Engineer: The target is a YdhG-like domain-containing protein from Chitinophagaceae: MENKTKFTTTDEYMATLPIESVLRAREMREIIRKAVPAATEVISYNMPAFKLDKVLVWFAGYKAHVGFYPGGTAIAVFQDDLTAYKTSKGAIQFPLDKPLPVSLINKIVKYRIKEMATPSAVKKVKSQK

The starting minibinder is: QEEEEEEEDDEEDLEIMMPMLEDLMEDVKKNGDDGDEKFKILMERAKILMEIIEEELEKREQQ

Predicted starting complex, target first:
């Protein structure tokens, strides 16, 4: 729809999404909205994000997947639940040929909320030797 | 103390931004055979993110 490349609102970003992922990206947005109704939707790193005191998660729509960016500690904690997805240190790819794992996304978002409120829990995960 | 928090945040920021760039570049490749305005728009978005990453890396070198 619009040819924007630099965004100020999530709605501006969503208007540029490819037809292949736009509905799935809207689902992702709604999953996160419901998981953390108190968060503000912002643009950070030129991508949509949900923010309390700090950014909790980002998401993005692409031609072949929805990107979800909860950060490295969340991915490490949930790694056993993420074996079916392509992941990197801070990111997950949700392919468009499968439905979004709503329950898992909720758990990850709620983990990020707790991590923000209680930073000492993060230290236990980081110290696995 | 405040510098430790900034450094920790900077590392998390790069852990987020680098895979964002990888995803954008994957998207560029998947749209590149069209050779149209979508490819050019996606390339511009990737350049914007690369500039943000470059600025963050420069901050880390100056610390």
């Amino acid at each position: 729809m619009e040819n924007k490349t630099k965004f100020t609102t999530t709605d501006e970003y969503m208007a540029t999404l490819p037809i292949e992922s736009v509905l799935r990206a809207r689902e992702m947005r709604e999953i996160i909205r419901k998981a953390v109704p108190a968060a503000t939707e912002v643009i950070s790193y030129n991508m949509p994000a949900f923010k309390l005191d700090k950014v909790l998660v980002w998401f993005a729509g692409y031609k072949a997947h929805v990107g979800f960016y909860p950060g490295g500690t969340a991915i490490a904690v949930f790694q056993d639940d993420l074996t079916a997805y392509k992941t990197s240190k801070g990111a997950i790819q949700f392919p468009l040929d499968k439905p979004l794992p709503v329950s898992l996304i909720n758990k990850i978002v709620k983990y990020r909320i707790k991590e923000m409120a209680t930073p000492s829990a993060v230290k236990k995960v980081k110290s696995q030797k | 103390q405040e510098e430790e928090e900034e450094e920790e945040d900077d590392e998390e920021d790069l852990e987020i931004m680098m895979p964002m760039l990888e995803d954008l570049m994957e998207d560029v490749k998947k749209n590149g055979d069209d050779g149209d305005e979508k490819f050019k728009i996606l390339m511009e978005r990737a350049k914007i993110l690369m500039e943000i990453i470059e600025e963050e890396l420069e901050k880390r070198e100056q610390q």

Analyst: All structures and binding effects here are computed rather than measured.

Engineer: The first round is E26→D, at a first-helix glutamate that hydrogen-bonds to target Q93. Is it predicted to compromise binding relative to the start, our reference?

Analyst: No, it matches it, and the reference stays. The shorter aspartate loses that bond and only grazes target H65, suggesting the bond contributes little.

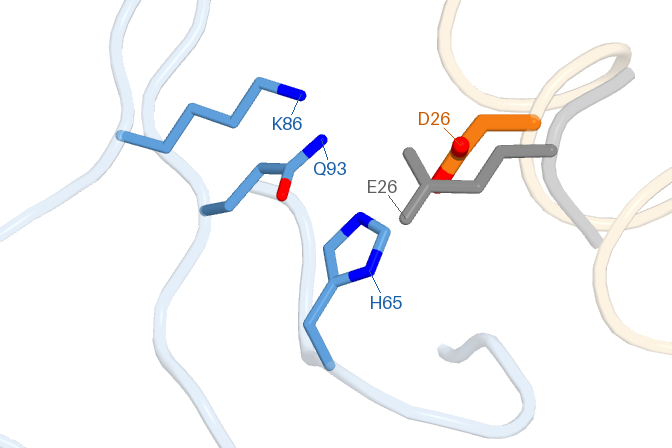
E26→D is shown near target H65, K86 and Q93, with the old side chain gray, the new one orange and target residues blue. Only one of the repeated predictions is pictured each time, with dashes for its possible hydrogen bonds; only those that persist from model to model count as bonds in the text.

Engineer: Binder K30 rests against target A64, and its backbone hydrogen-bonds to target K63. Does K30→W weaken the modelled interaction?

Analyst: No, it is essentially unaffected, so K30 stays. Tryptophan lies against target K63 instead, while binder D9 loses its salt bridge to target K54. Position 30 seems tolerant.

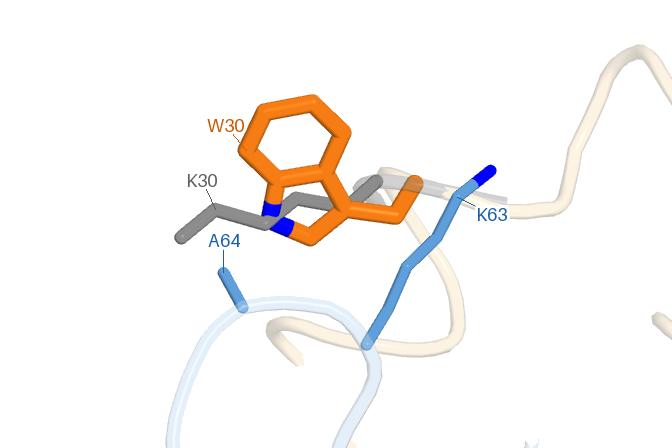
K30→W is shown beside target K63 and A64.

Engineer: Binder M17 touches target Y45, L24 meets target M47 and Y62, and E44 meets target T5. Would M17→R + L24→G + E44→N be expected to bind less well?

Analyst: Yes, less well, and the binder cannot be placed reliably. Removing two hydrophobic side chains may strip the first helix's contact face, and glycine may loosen the helix, but no substitution is isolated.

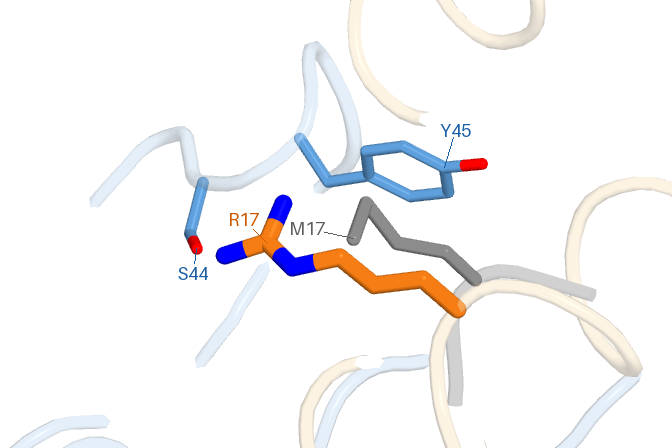
M17→R is shown beside target S44 and Y45.

Engineer: E8→A + E44→N + R45→Y changes a loop residue without a steady partner and two second-helix residues touching target T5, with R45 also reaching target F7. Does it compromise predicted binding?

Analyst: Yes, it does, and no dependable binding arrangement emerges. The second helix may lose its hold near the target's N-terminus, though the individual effects are unknown.

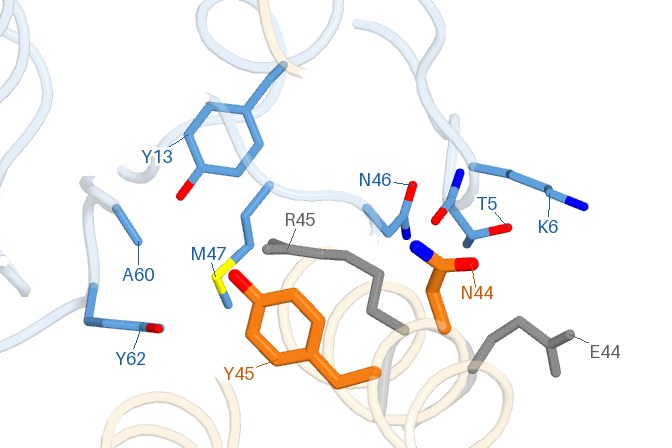
R45→Y + E44→N is laid onto the earlier design's pose, near target T5, K6, Y13 and N46.

Engineer: Binder M20 nestles among target Y45, M47, W58 and Y69. Does E8→H + M20→P + E26→R, which also alters the free loop position and the partner of target Q93, weaken the computed interaction?

Analyst: Yes, severely, leaving the binder's placement uncertain. Proline is a plausible cause, since it lacks the backbone hydrogen a helix needs and replaces a central contact, but the other substitutions could contribute.

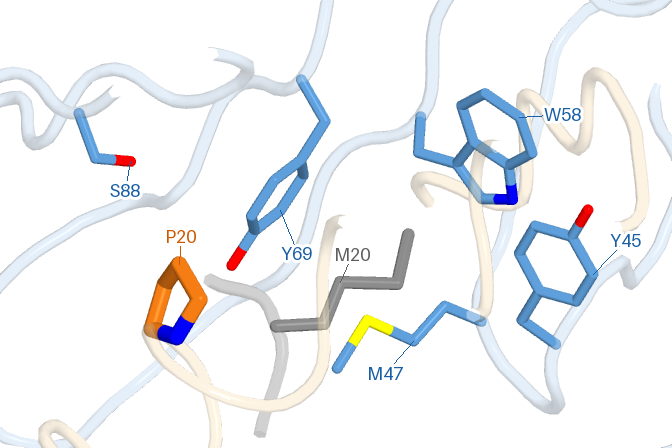
M20→P is laid onto the earlier design's pose, among target Y45, M47, W58 and Y69.

Engineer: Binder P19, in the first helix, touches target A91. Would the P19→A variant bind less well in the predictions?

Analyst: No, it would bind better, and it becomes the reference. Alanine touches both target G90 and A91, and binder D23 settles against target Y69. A small, helix-friendly residue probably steadies the helix while fitting close to this target loop.

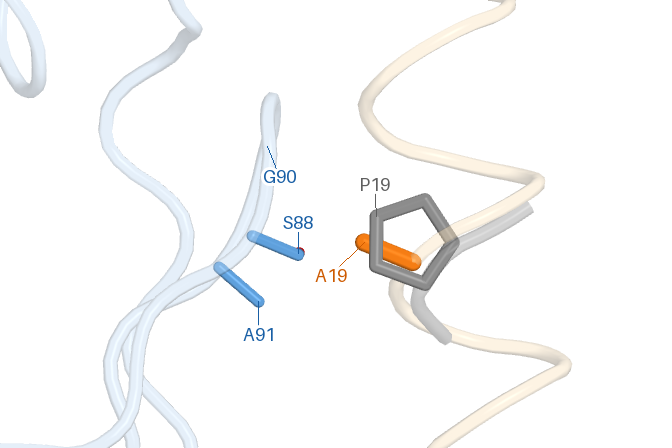
P19→A is shown beside target S88, G90 and A91.

Engineer: Binder D23 lies against target Y62 and Y69 and hydrogen-bonds to Y69 and Q93. Binder D34 forms a salt bridge with target K63, while E2 has no regular partner. Does E2→S + D23→E + D34→I compromise modelled binding?

Analyst: No, it matches the reference, which stands. Binder E23 hydrogen-bonds to target H65 and Y69, while S2 and I34 make no lasting contact. Binder I16 gains contacts as A19 loses them, so the changes may offset one another.

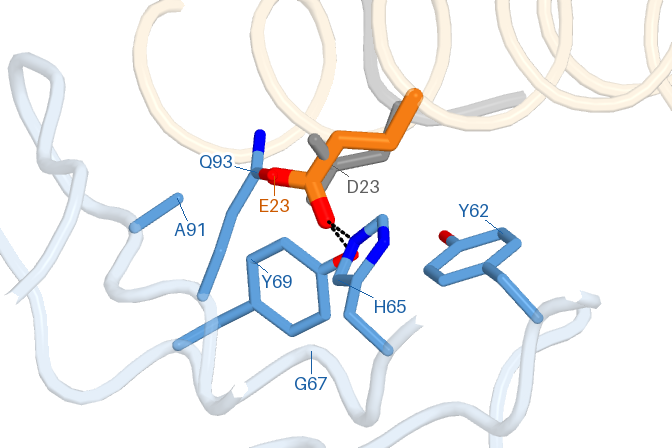
D23→E is shown among target Y62, H65, Y69 and Q93.

Engineer: Next is E5→G + K30→Q + D34→S + I52→F. Binder E5 has no steady contact, K30 and D34 engage target K63, K30 also touches target A64, and I52 meets target Y45. Does the predicted interaction weaken?

Analyst: No, it tightens, giving a new reference. Binder Q30 keeps the backbone bond and lies against target K63 and A64, S34 only brushes that lysine, and E12 gains a hydrogen bond to target T73. Binder F52 may offer target Y45 a broader, aromatic surface, but the credit belongs to the set.

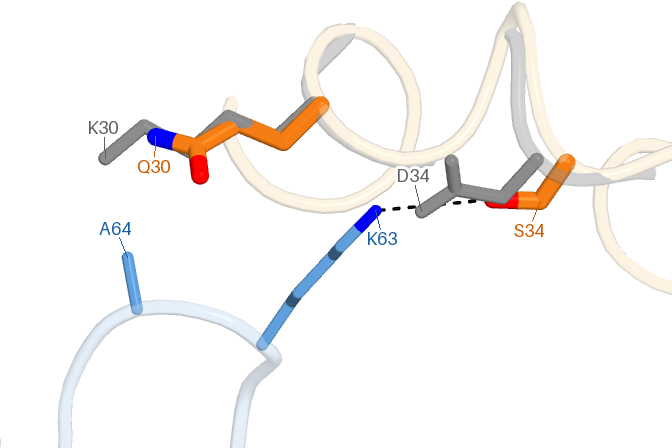
K30→Q + D34→S is shown beside target K63 and A64.

Engineer: Binder R45 now touches target T5 and F7 and hydrogen-bonds to target T16 and the K4 backbone. Would R45→M be expected to bind less well?

Analyst: Yes, less well. Methionine reaches target F7 and Y13 but makes neither bond. Binder E12 also loses its bonds to target T73, and I48 leaves target T5. Arginine's polar tip apparently supplies something that hydrophobic contact cannot replace.

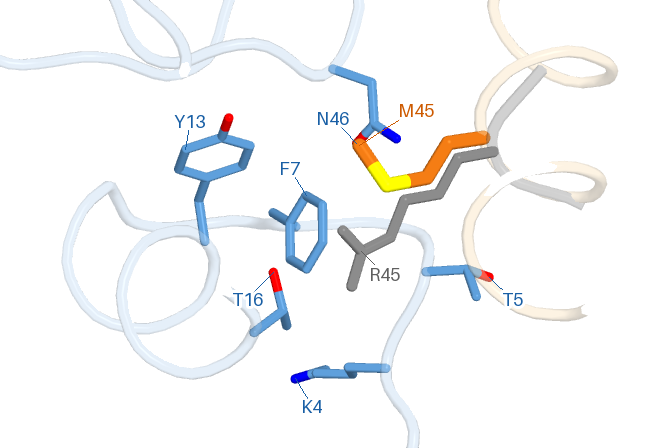
R45→M is shown among target K4, T5, F7, Y13 and T16.

Engineer: E4→D + K38→N + L42→Y changes binder residues that have no consistent target contact. Does it compromise computed binding?

Analyst: Yes, it does. The tyrosine just skims target P18, the other two remain unengaged, and binder E12 loses contact with target G71. These small shifts do not clearly explain the decline.

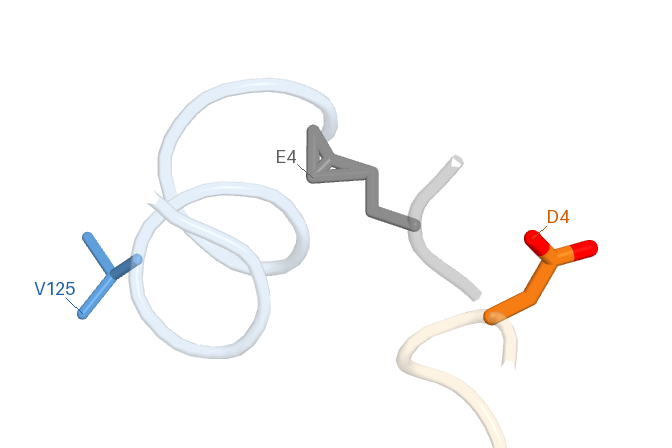
E4→D is shown with target V125.

Engineer: Binder M20 currently contacts target M47, W58 and Y69. Binder E3 is unengaged, E37 grazes target N3, and I41 touches target N3 and T5. Does E3→I + M20→Y + E37→H + I41→L weaken the modelled interaction?

Analyst: Yes, it weakens it. Binder L41 keeps its partners and H37 hydrogen-bonds to target N3, but Y20 trades target W58 and Y69 for Y62. Binder E12 swaps its bonds to target T73 for a salt bridge with target R112. A rigid ring may fit position 20 less well than flexible methionine, though that is not isolated.

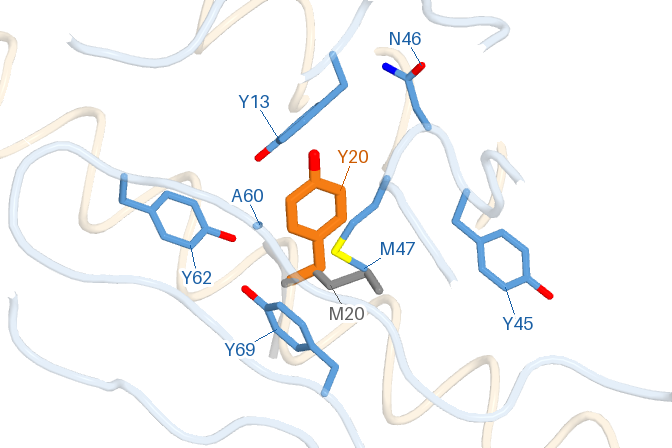
M20→Y is shown among target Y45, M47, Y62 and Y69.

Engineer: E4→K + D23→A + R45→E + L49→D replaces unengaged E4, the hydrogen-bonding D23 and R45, and L49, which brushes target Y45. Is it predicted to bind less well?

Analyst: Yes, less well, and it docks differently. Binder A23 touches target G90, E45 forms a salt bridge with target K6, and D49 hydrogen-bonds to target Y45. Losing polar anchors on both helices may be what releases the earlier arrangement.

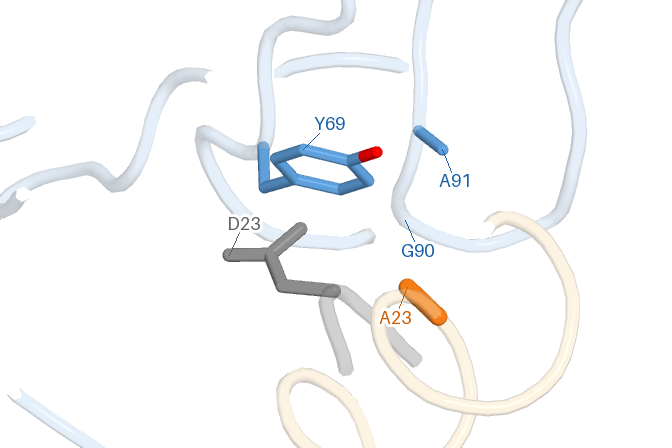
D23→A is shown near target Y69, G90 and A91, with the old binder laid onto the new pose.

Engineer: Binder M17 rests on target Y45, Q30 meets target K63 and A64, E37 grazes target N3, and E4 is free. Does E4→D + M17→D + Q30→A + E37→I compromise predicted binding?

Analyst: Yes, it does. Binder A30 keeps its backbone bond but loses target A64. Binder D17 still touches target Y45, yet D13 loses its hydrogen bond to that tyrosine. A carboxylate may suit the ring less than methionine does, though the cause could be shared.

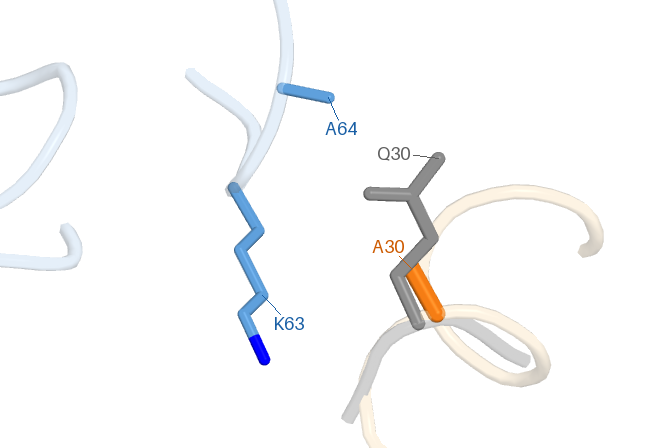
Q30→A is shown beside target K63 and A64.

Engineer: Binder D9 pairs with target K54, E12 touches target G71 and bonds to T73, L24 meets target Y62, and E8 is free. Does E8→D + D9→N + E12→R + L24→N weaken the computed interaction?

Analyst: No, it is essentially unaffected, and the reference stays. The salt bridge disappears, but binder R12 hydrogen-bonds to the target's V55 backbone, despite sitting near the positive target R112, and N24 bonds to target Y62. The new polar contacts may compensate for the old.

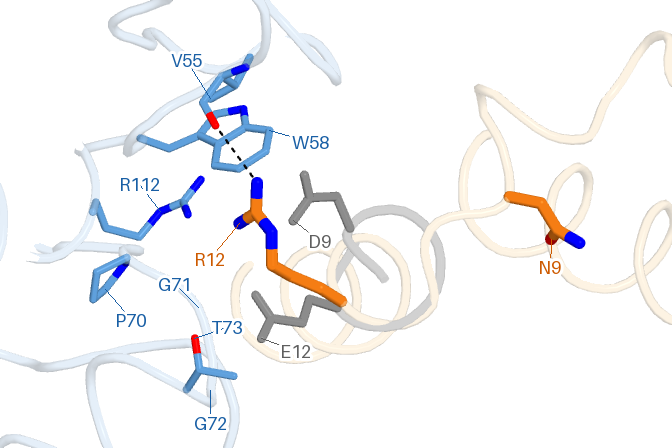
E12→R + D9→N is shown near target V55, G71, T73 and R112.

Engineer: In the second helix, binder L49 only brushes target Y45, while K38 and I53 lack steady partners. Would K38→N + L49→M + I53→V be expected to bind less well?

Analyst: No, it would bind better, and it becomes the reference. Binder M49 lies against target Y45 and M47, N38 and V53 remain unengaged, and I41 shifts from target N3 to K4. Methionine's longer reach is a plausible explanation, although it is not tested alone.

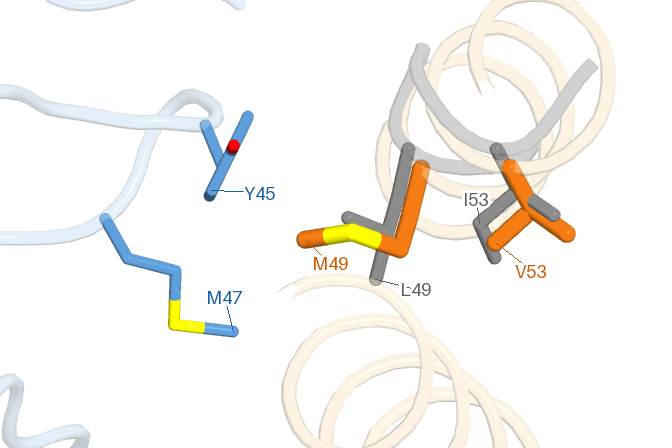
L49→M + I53→V is shown beside target Y45 and M47.

Engineer: Binder D23 bonds to target Y69 and Q93, L24 touches target M47 and Y62, and E44 touches target T5. Does D23→W + L24→M + E44→S compromise modelled binding?

Analyst: Yes, greatly. Tryptophan spreads across target Y62, Y69, S88, Q93 and their neighbours without aspartate's hydrogen bonds. Binder M24 keeps only target M47, S44 retains target T5, and E12 loses its bonds to target T73. Bulk at this polar site may distort the fit, though the other substitutions could share the blame.

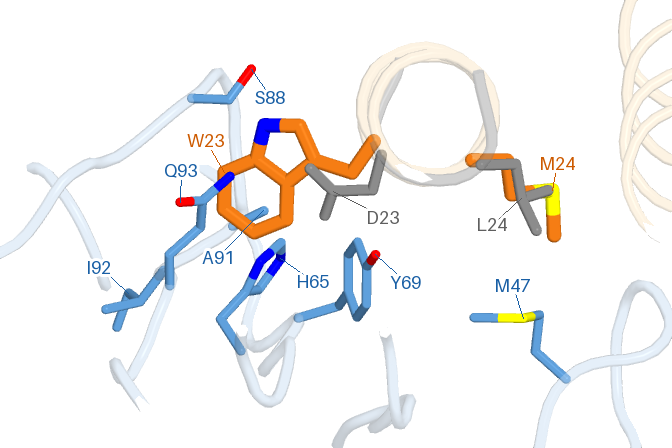
D23→W + L24→M is shown among target M47, Y69, S88 and Q93.

Engineer: Binder L42 still has no steady target contact. Does L42→Y alone weaken the predicted interaction?

Analyst: Yes, it weakens it. Tyrosine again skims target P18, and binder D23 gains contact with target Y69, neither of which explains the loss. This substitution may therefore have contributed to the earlier decline with E4→D + K38→N + L42→Y.

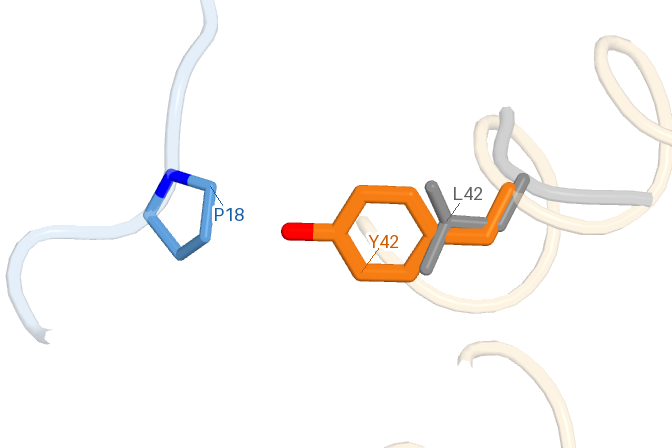
L42→Y is shown beside target P18.

Engineer: Which design comes out best overall?

Analyst: The one carrying E5→G + P19→A + K30→Q + D34→S + K38→N + L49→M + I52→F + I53→V, predicted to bind far better than the start, with a confidently modelled interface: QEEEGEEEDDEEDLEIMMAMLEDLMEDVKQNGDSGDENFKILMERAKIMMEFVEEELEKREQQ

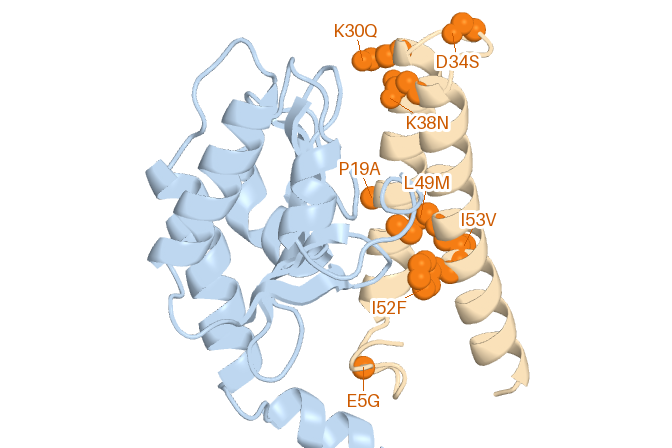
The final complex shows the target in pale blue and the binder in pale orange, with side chains that differ from the start as orange spheres.

Engineer: What does this target want from a binder?

Analyst: The predictions favor a hydrophobic face over target Y45, M47, W58 and Y69, supplied by binder I16, M17, M20 and L24 on the first helix and M49 and F52 on the second. Polar anchors flank it: an acidic residue at binder position 23 bonding to target Y69, and arginine at 45 reaching target K4 and T16. Alanine at binder position 19 suits the loop at target G90 and A91.

Binder positions 26 and 30 tolerate some change, and 24 accepts asparagine in one combination. Single substitutions argue against proline at 19, tyrosine at 42 and methionine at 45. With less certainty, because they come in groups, the predictions also favor avoiding charge at 17, proline or tyrosine at 20, alanine or tryptophan at 23, and glycine at 24.